# Antibody substitutions against an Imm33-like protein

The antibody Fv covers a mixed surface on an Imm33-like domain-containing protein from Burkholderiales: strands carrying aromatic, aliphatic and charged side chains, bordered by a loop with tyrosines and acidic residues. All structures and binding effects here are computed, not measured, and may be mistaken.

Target: MSDDQKNICQRFGAEYMPPEASQKVGISLGSLENLPLHAVRLSPENGTSGWYIYGGEYSTDADFYQPLHVAHLVQRCPNIVPYLALPPGWRVLLAPNYEDVWFDGGLLKDVTEGM

Starting Fv: VH: EVQLVESGGGLVQPGGSLRLSCAASGFDFSLYKMNWVRQAPGKGLEWVGEIGSELYGYTTHYAESVKGRFTISRDDSKNSLYLQMNSLKTEDTAVYYCARSDGNPGSEARYYASGDPWGQGTTVTVSS VL: DIVMTQTPLSLSVTPGQPASISCKSSQSFDGPLALSYFNWVLQKPGQSPQRLIYEVSNRASGVPDRFSGSGSGTDFTLKISRVEAEDVGVYYCMQGVKGFTFGQGTKLEIK

Backbone model:
Amino acid sequence: MSDDQKNICQRFGAEYMPPEASQKVGISLGSLENLPLHAVRLSPENGTSGWYIYGGEYSTDADFYQPLHVAHLVQRCPNIVPYLALPPGWRVLLAPNYEDVWFDGGLLKDVTEGM
Amino acid sequence: EVQLVESGGGLVQPGGSLRLSCAASGFDFSLYKMNWVRQAPGKGLEWVGEIGSELYGYTTHYAESVKGRFTISRDDSKNSLYLQMNSLKTEDTAVYYCARSDGNPGSEARYYASGDPWGQGTTVTVSS
Amino acid sequence: DIVMTQTPLSLSVTPGQPASISCKSSQSFDGPLALSYFNWVLQKPGQSPQRLIYEVSNRASGVPDRFSGSGSGTDFTLKISRVEAEDVGVYYCMQGVKGFTFGQGTKLEIK
């Protein structure tokens, strides 16, 4: 588990920043059977790891994400677990025979400035 | 160079049909959601519909104003997007643009949610 | 369905003066990725639409730094710190989640 996470971070040249098992992710449990699988890490808030996980197309529905402890991802979404130590700003897209992992600094920007 | 080129516009009578094409070049067309957007003379932009990439199962969605009359399709082997327009009405008169969005490759995927690139447009006139 | 409402719909500005365009969405952009789907598009006279600002505040390639975007929730703003003659055109806010939804457009003219 942790060896896989370290290997992924090394492979993509990212800092190793594993979340605490007790922290939460936002996960769209009802969409996980849809392809492709998305994961995005934003800046952590109190109690969150910063991770948001969904399958298929994005939705703005208010109940799209459900909270889940990181520790439960092994059972609910095992394919994403090797990527969880990627730091804030990183994105993951997975499908059969397809992997895309990249840094997106735009996820970390303060967009409220100048209001 | 990344490019989209629309064609197939013309003059058609109400109740008629027309098929538009959008030829893509300079990028891997198969990886991207594609959109049709139209602009009536002197009016703003109006979304017509979308078609997802193979990765998203080629799912289509349409604006309510065209649902049941227009059909979007794609042929990834020809790098081409199509809009079949049936039962045309005078209010369908517009310049029709294609636009690329929501690709999957790396750092560029989300940057296309606003459409990039857009084609030059093709004009459809529905008039008796 | 999402409705995007721009104000003003028309703006006449003396060169060198600032301009500000507001966009209100009928649905809040509250989700963690929701802001990735809020954008500004510019259509210059006689041209196709082009990307101007993506992800609320990121300037597209070639867009001068006098353009800035900001906002969250339902309220978004595009600002031009010093308007120039080349800025004329129609500015649209838009969302890209379920297809594209555009505001009505704001026509910017030089006074």

Numbering is sequential along each chain rather than by an antibody scheme. Binder residues are labelled heavy or light. Each variant is built on and compared with the reference, the best design so far.

## Heavy L55F

Heavy L55F ranks worse than the starting design. The CDR-H2 leucine rests against target P36, whereas the phenylalanine cannot be placed reliably. The ring may be too bulky, but that remains a guess.

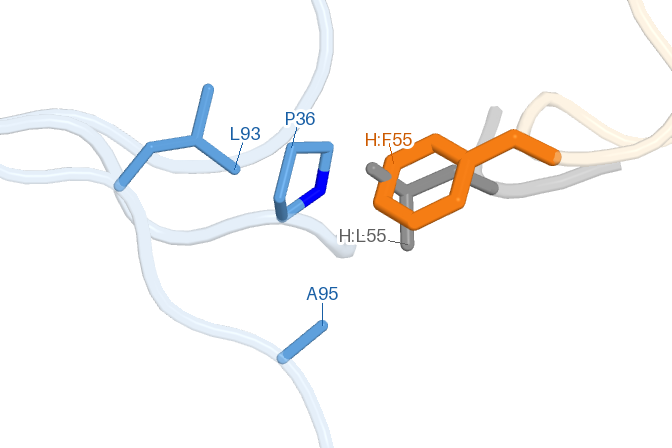
Heavy L55F near target P36, L93 and A95, with the old side chain gray, the new one orange and target residues blue. Here and below, any dashes link polar atoms that lie close in one sampled model; a bond that most other predictions lack is treated as absent in the text.

## Heavy G106P

Heavy G106P is predicted to stabilize the complex and joins the reference. The CDR-H3 glycine makes a backbone hydrogen bond to target D100, which proline only grazes, so the contacts don't explain the gain. Proline restricts backbone motion and may hold the loop in a useful shape.

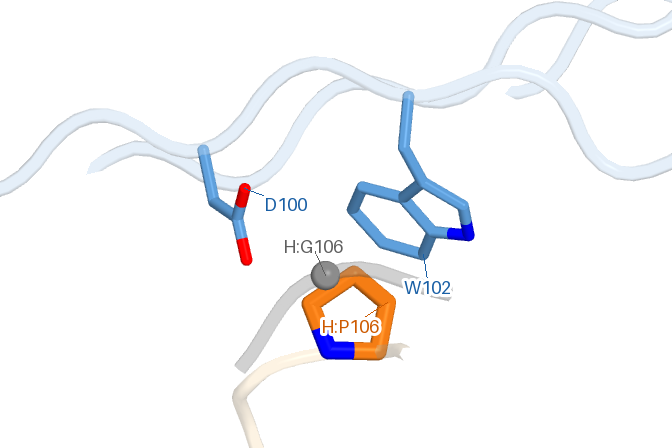
Heavy G106P with target D100 and W102.

## Light Y37N

With light Y37N, the modelled interface deteriorates. The CDR-L1 tyrosine packs against target Y58, but the shorter asparagine hardly reaches it. Lost aromatic packing is the likely cost, and tyrosine stays.

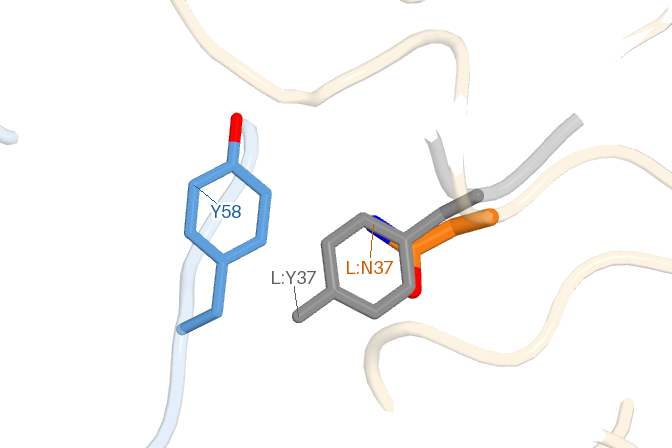
Light Y37N with target Y58.

## Heavy R110Q

Heavy R110Q ranks about level with the reference. This CDR-H3 arginine forms a salt bridge with target D104 in the starting design, but in the reference it just lies near the like charge of target R91. Glutamine removes that pairing and makes no lasting contact, suggesting that the repulsion costs little.

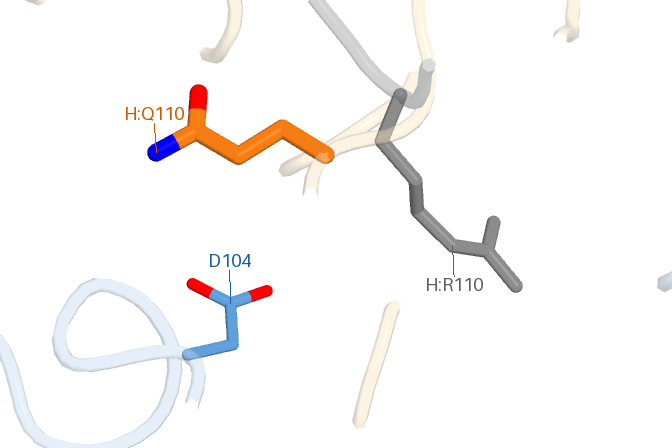
Heavy R110Q near target D104, with the old binder overlaid on the new pose.

## Heavy R110K

Heavy R110K also leaves the prediction essentially unchanged. Lysine keeps the positive charge but, unlike arginine, is not close to target R91, and it finds no steady partner. The position appears tolerant, and the reference retains arginine.

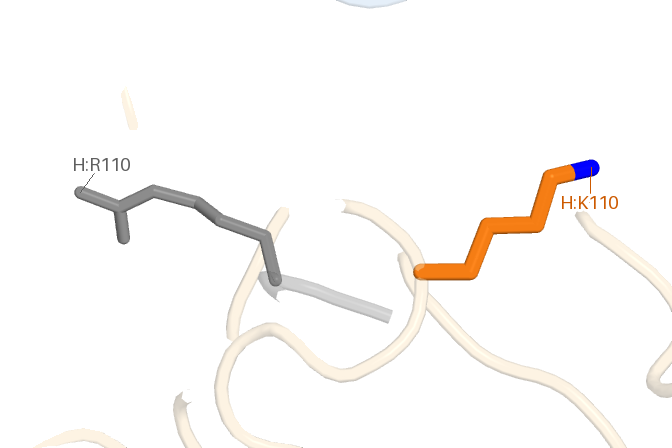
Heavy R110K, with the old binder overlaid on the new pose and no target residue near enough to draw.

## Heavy N104V

Heavy N104V comes out even in the prediction. The CDR-H3 asparagine lies against target L93, while valine leans on target Y98 instead. One packing contact seems to substitute for another, and valine is not adopted.

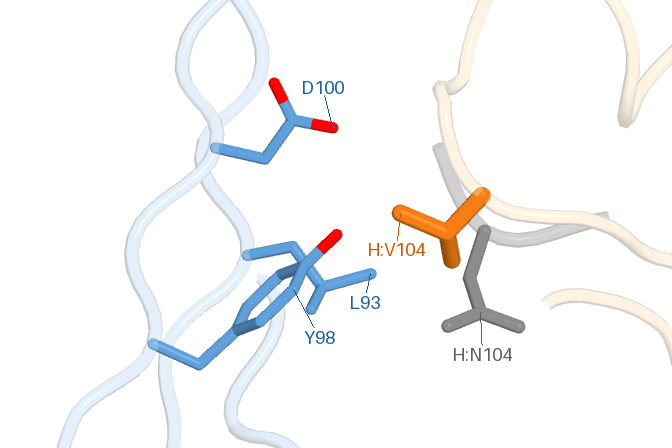
Heavy N104V with target L93, Y98 and D100.

## Light L35I

Light L35I is a comparable predicted binder. Both isomers at this CDR-L1 position touch target V111, so the hydrophobic contact seems indifferent to where the side chain branches. Leucine remains.

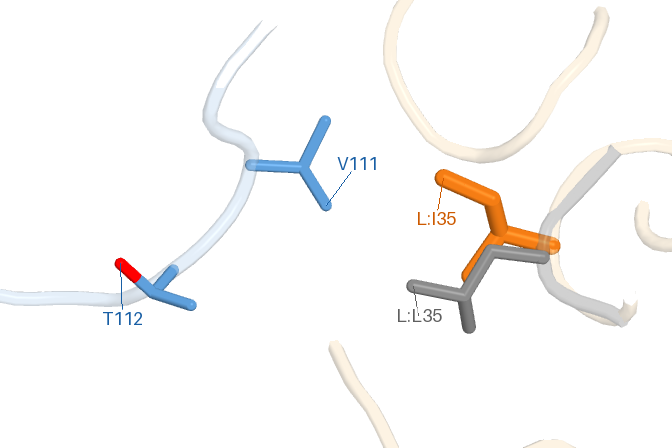
Light L35I with target V111 and T112.

## Heavy N104T

The ranking holds steady with heavy N104T, which is not carried forward. Threonine preserves the packing against target L93 and adds a hydrogen bond to target Y98. That bond may only repay the cost of taking polar groups away from water.

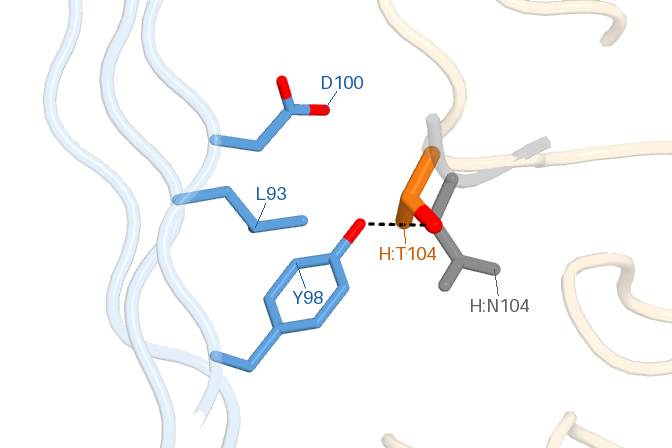
Heavy N104T with target L93, Y98 and D100.

## Light V56D

Light V56D is predicted to destabilize the complex and is dropped. The CDR-L2 valine brushes target V111, whereas aspartate has no consistent contact. The pose also shifts, and light L35 loses its packing against target V111. A carboxylate may be unwelcome beside this small hydrophobic patch.

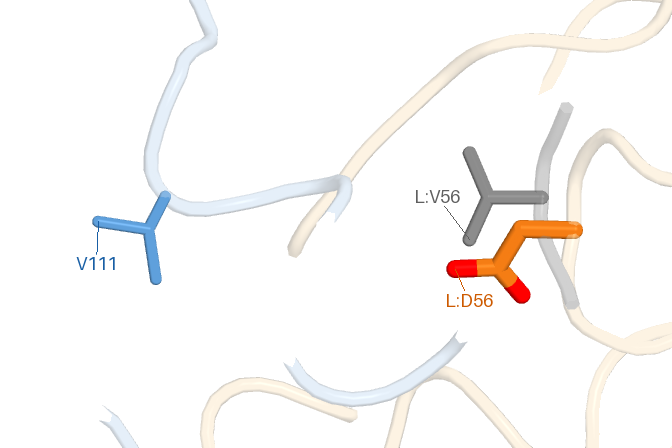
Light V56D with target V111.

## Light Q27L

Light Q27L makes no clear difference to the ranking, so glutamine stays. In CDR-L1, a hydrogen bond to target T60 gives way to packing on that residue. Elsewhere, heavy R110 gains a salt bridge to target D100 and contact with target W102, while heavy Y112 hydrogen-bonds to target R91. Extra contacts alone evidently don't guarantee a better prediction.

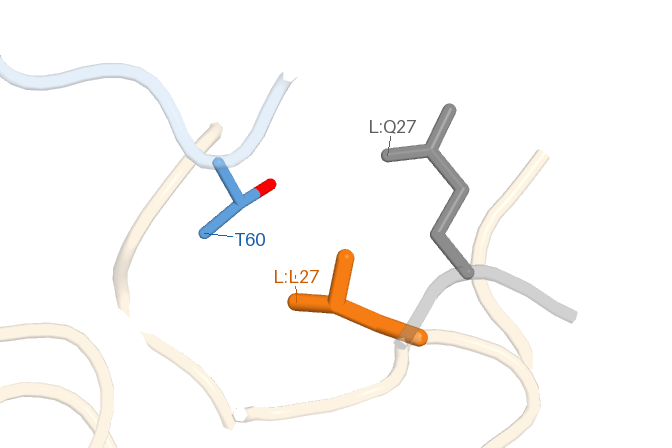
Light Q27L with target T60.

## Light V97H

Light V97H comes out behind in the prediction. The CDR-L3 valine sits against target Y58 and T60. Histidine keeps both contacts, reaches target S59 and hydrogen-bonds to the backbone of target Y58.

Farther away, light G71 gains a backbone hydrogen bond with target V111, and light E55 approaches the similarly negative target D104. That repulsion, or burial of a polar ring, might outweigh the additions, but the cause is unclear. Valine is retained.

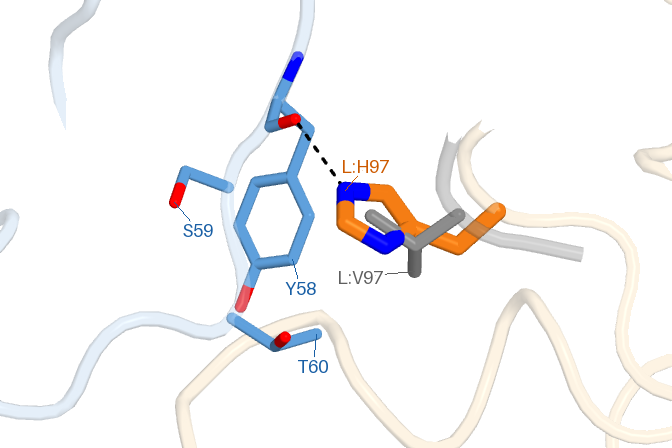
Light V97H with target Y58, S59 and T60.

## Heavy Y56K

Heavy Y56K is a poorer predicted binder and is set aside. The CDR-H2 tyrosine covers target P36 and G56 and hydrogen-bonds to target H38. Lysine keeps only the proline contact, probably because a flexible chain cannot replace a flat ring and its hydroxyl.

Elsewhere, heavy Y112 and light S36 gain contacts with target R91, light E55 nears target D104, and light L35 comes off target V111.

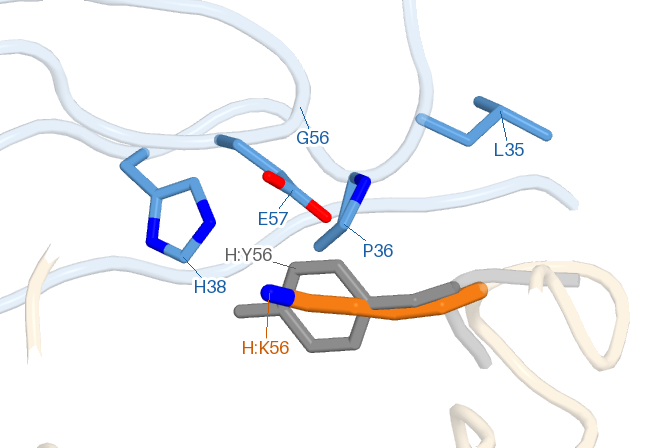
Heavy Y56K with target L35, P36, H38, G56 and E57.

## Heavy N104S

Heavy N104S ranks alongside the reference. Serine gives up asparagine's packing and only skims target L93, Y98 and D100, while heavy Y112 settles against target R91. With valine and threonine also neutral, no particular contact here seems essential. Asparagine stays.

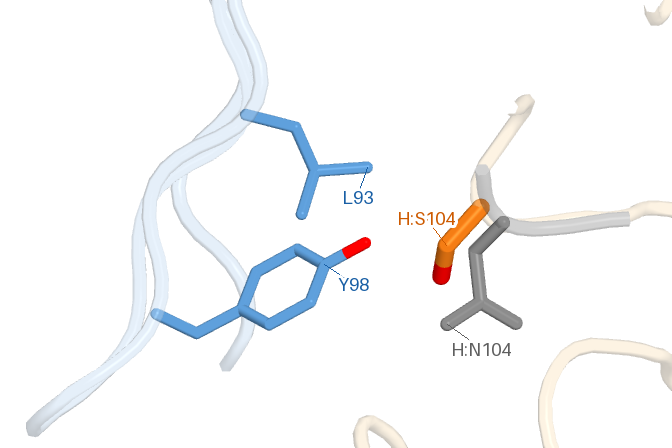
Heavy N104S with target L93 and Y98.

## Heavy P106W

Heavy P106W ranks worse, leaving proline in place. Where proline scarcely meets target D100, tryptophan lies against target Y98. Heavy P105 also gains packing on target D100 and W102, and heavy R110 on the latter. Like the glycine comparison, this suggests that loop shape matters more here than direct contact.

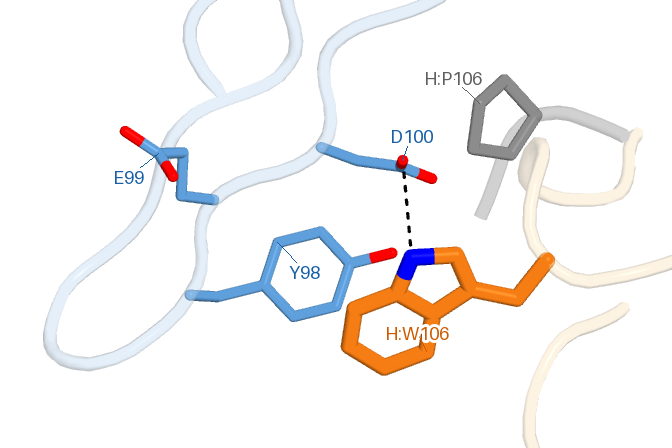
Heavy P106W near target Y98, E99 and D100, with the old binder overlaid on the new pose.

## Light V56F

Light V56F neither improves nor weakens the modelled interface appreciably, and is not kept. Phenylalanine turns valine's glancing contact with target V111 into proper packing, while light E55 moves near target D104, possibly offsetting it. This position appears to accept hydrophobic bulk more readily than negative charge.

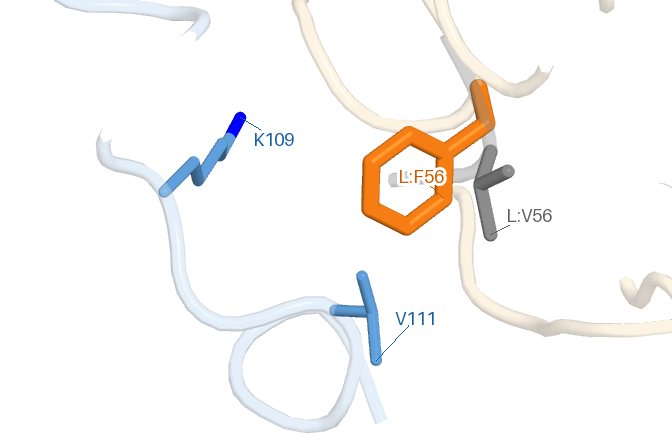
Light V56F with target K109 and V111.

## Light S36R

Light S36R comes out ahead in the prediction and becomes the reference. The CDR-L1 serine has no persistent target contact, whereas arginine reaches target D104 to form a salt bridge, despite lying near the positive target R91.

The pose shifts too: light L33 packs against target R91, heavy R110 meets target W102, and heavy D102 approaches the like-charged target E57. The salt bridge plausibly drives the gain, although the repositioning may contribute.

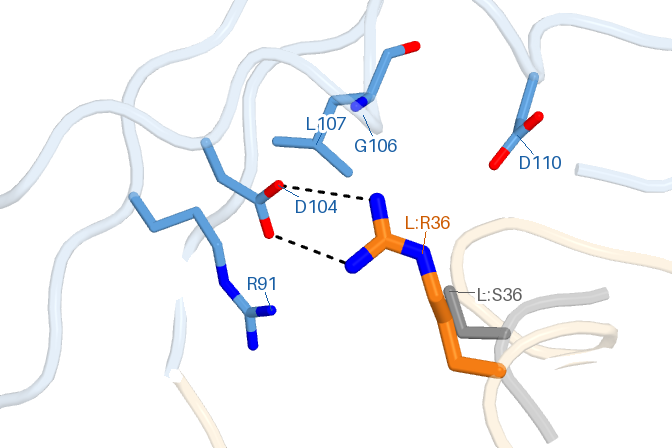
Light S36R with target R91, D104, G106, L107 and D110.

## Heavy G106P + light S36R

The best design overall carries heavy G106P + light S36R. It ranks far better than the starting Fv, and its interface is predicted with moderate confidence.

Final Fv: VH: EVQLVESGGGLVQPGGSLRLSCAASGFDFSLYKMNWVRQAPGKGLEWVGEIGSELYGYTTHYAESVKGRFTISRDDSKNSLYLQMNSLKTEDTAVYYCARSDGNPPSEARYYASGDPWGQGTTVTVSS VL: DIVMTQTPLSLSVTPGQPASISCKSSQSFDGPLALRYFNWVLQKPGQSPQRLIYEVSNRASGVPDRFSGSGSGTDFTLKISRVEAEDVGVYYCMQGVKGFTFGQGTKLEIK

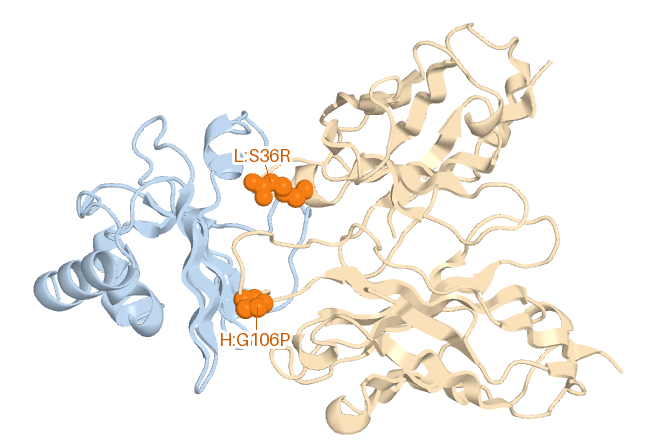
The final complex, with the target pale blue, the binder pale orange and the side chains of heavy G106P + light S36R as orange spheres.

## What the predictions favor

The modelled interface centers on two packing sites. Light L33, A34, Y37 and V97 surround target Y58, with light P32 covering neighboring hydrophobic residues, while heavy L55 and Y56 sit over target P36. Where these were varied, the predictions favor tyrosine at light 37 and heavy 56, and modest aliphatic side chains at heavy 55 and light 97. They also favor a rigid proline at heavy 106 and an arginine at light 36 that can reach target D104.

Heavy 104 and 110 and light 27 and 35 tolerate the substitutions tried. The predictions argue against trading the packing tyrosines for nonaromatic polar residues, putting larger rings at heavy 55, heavy 106 or light 97, and placing an acid at light 56 beside target V111.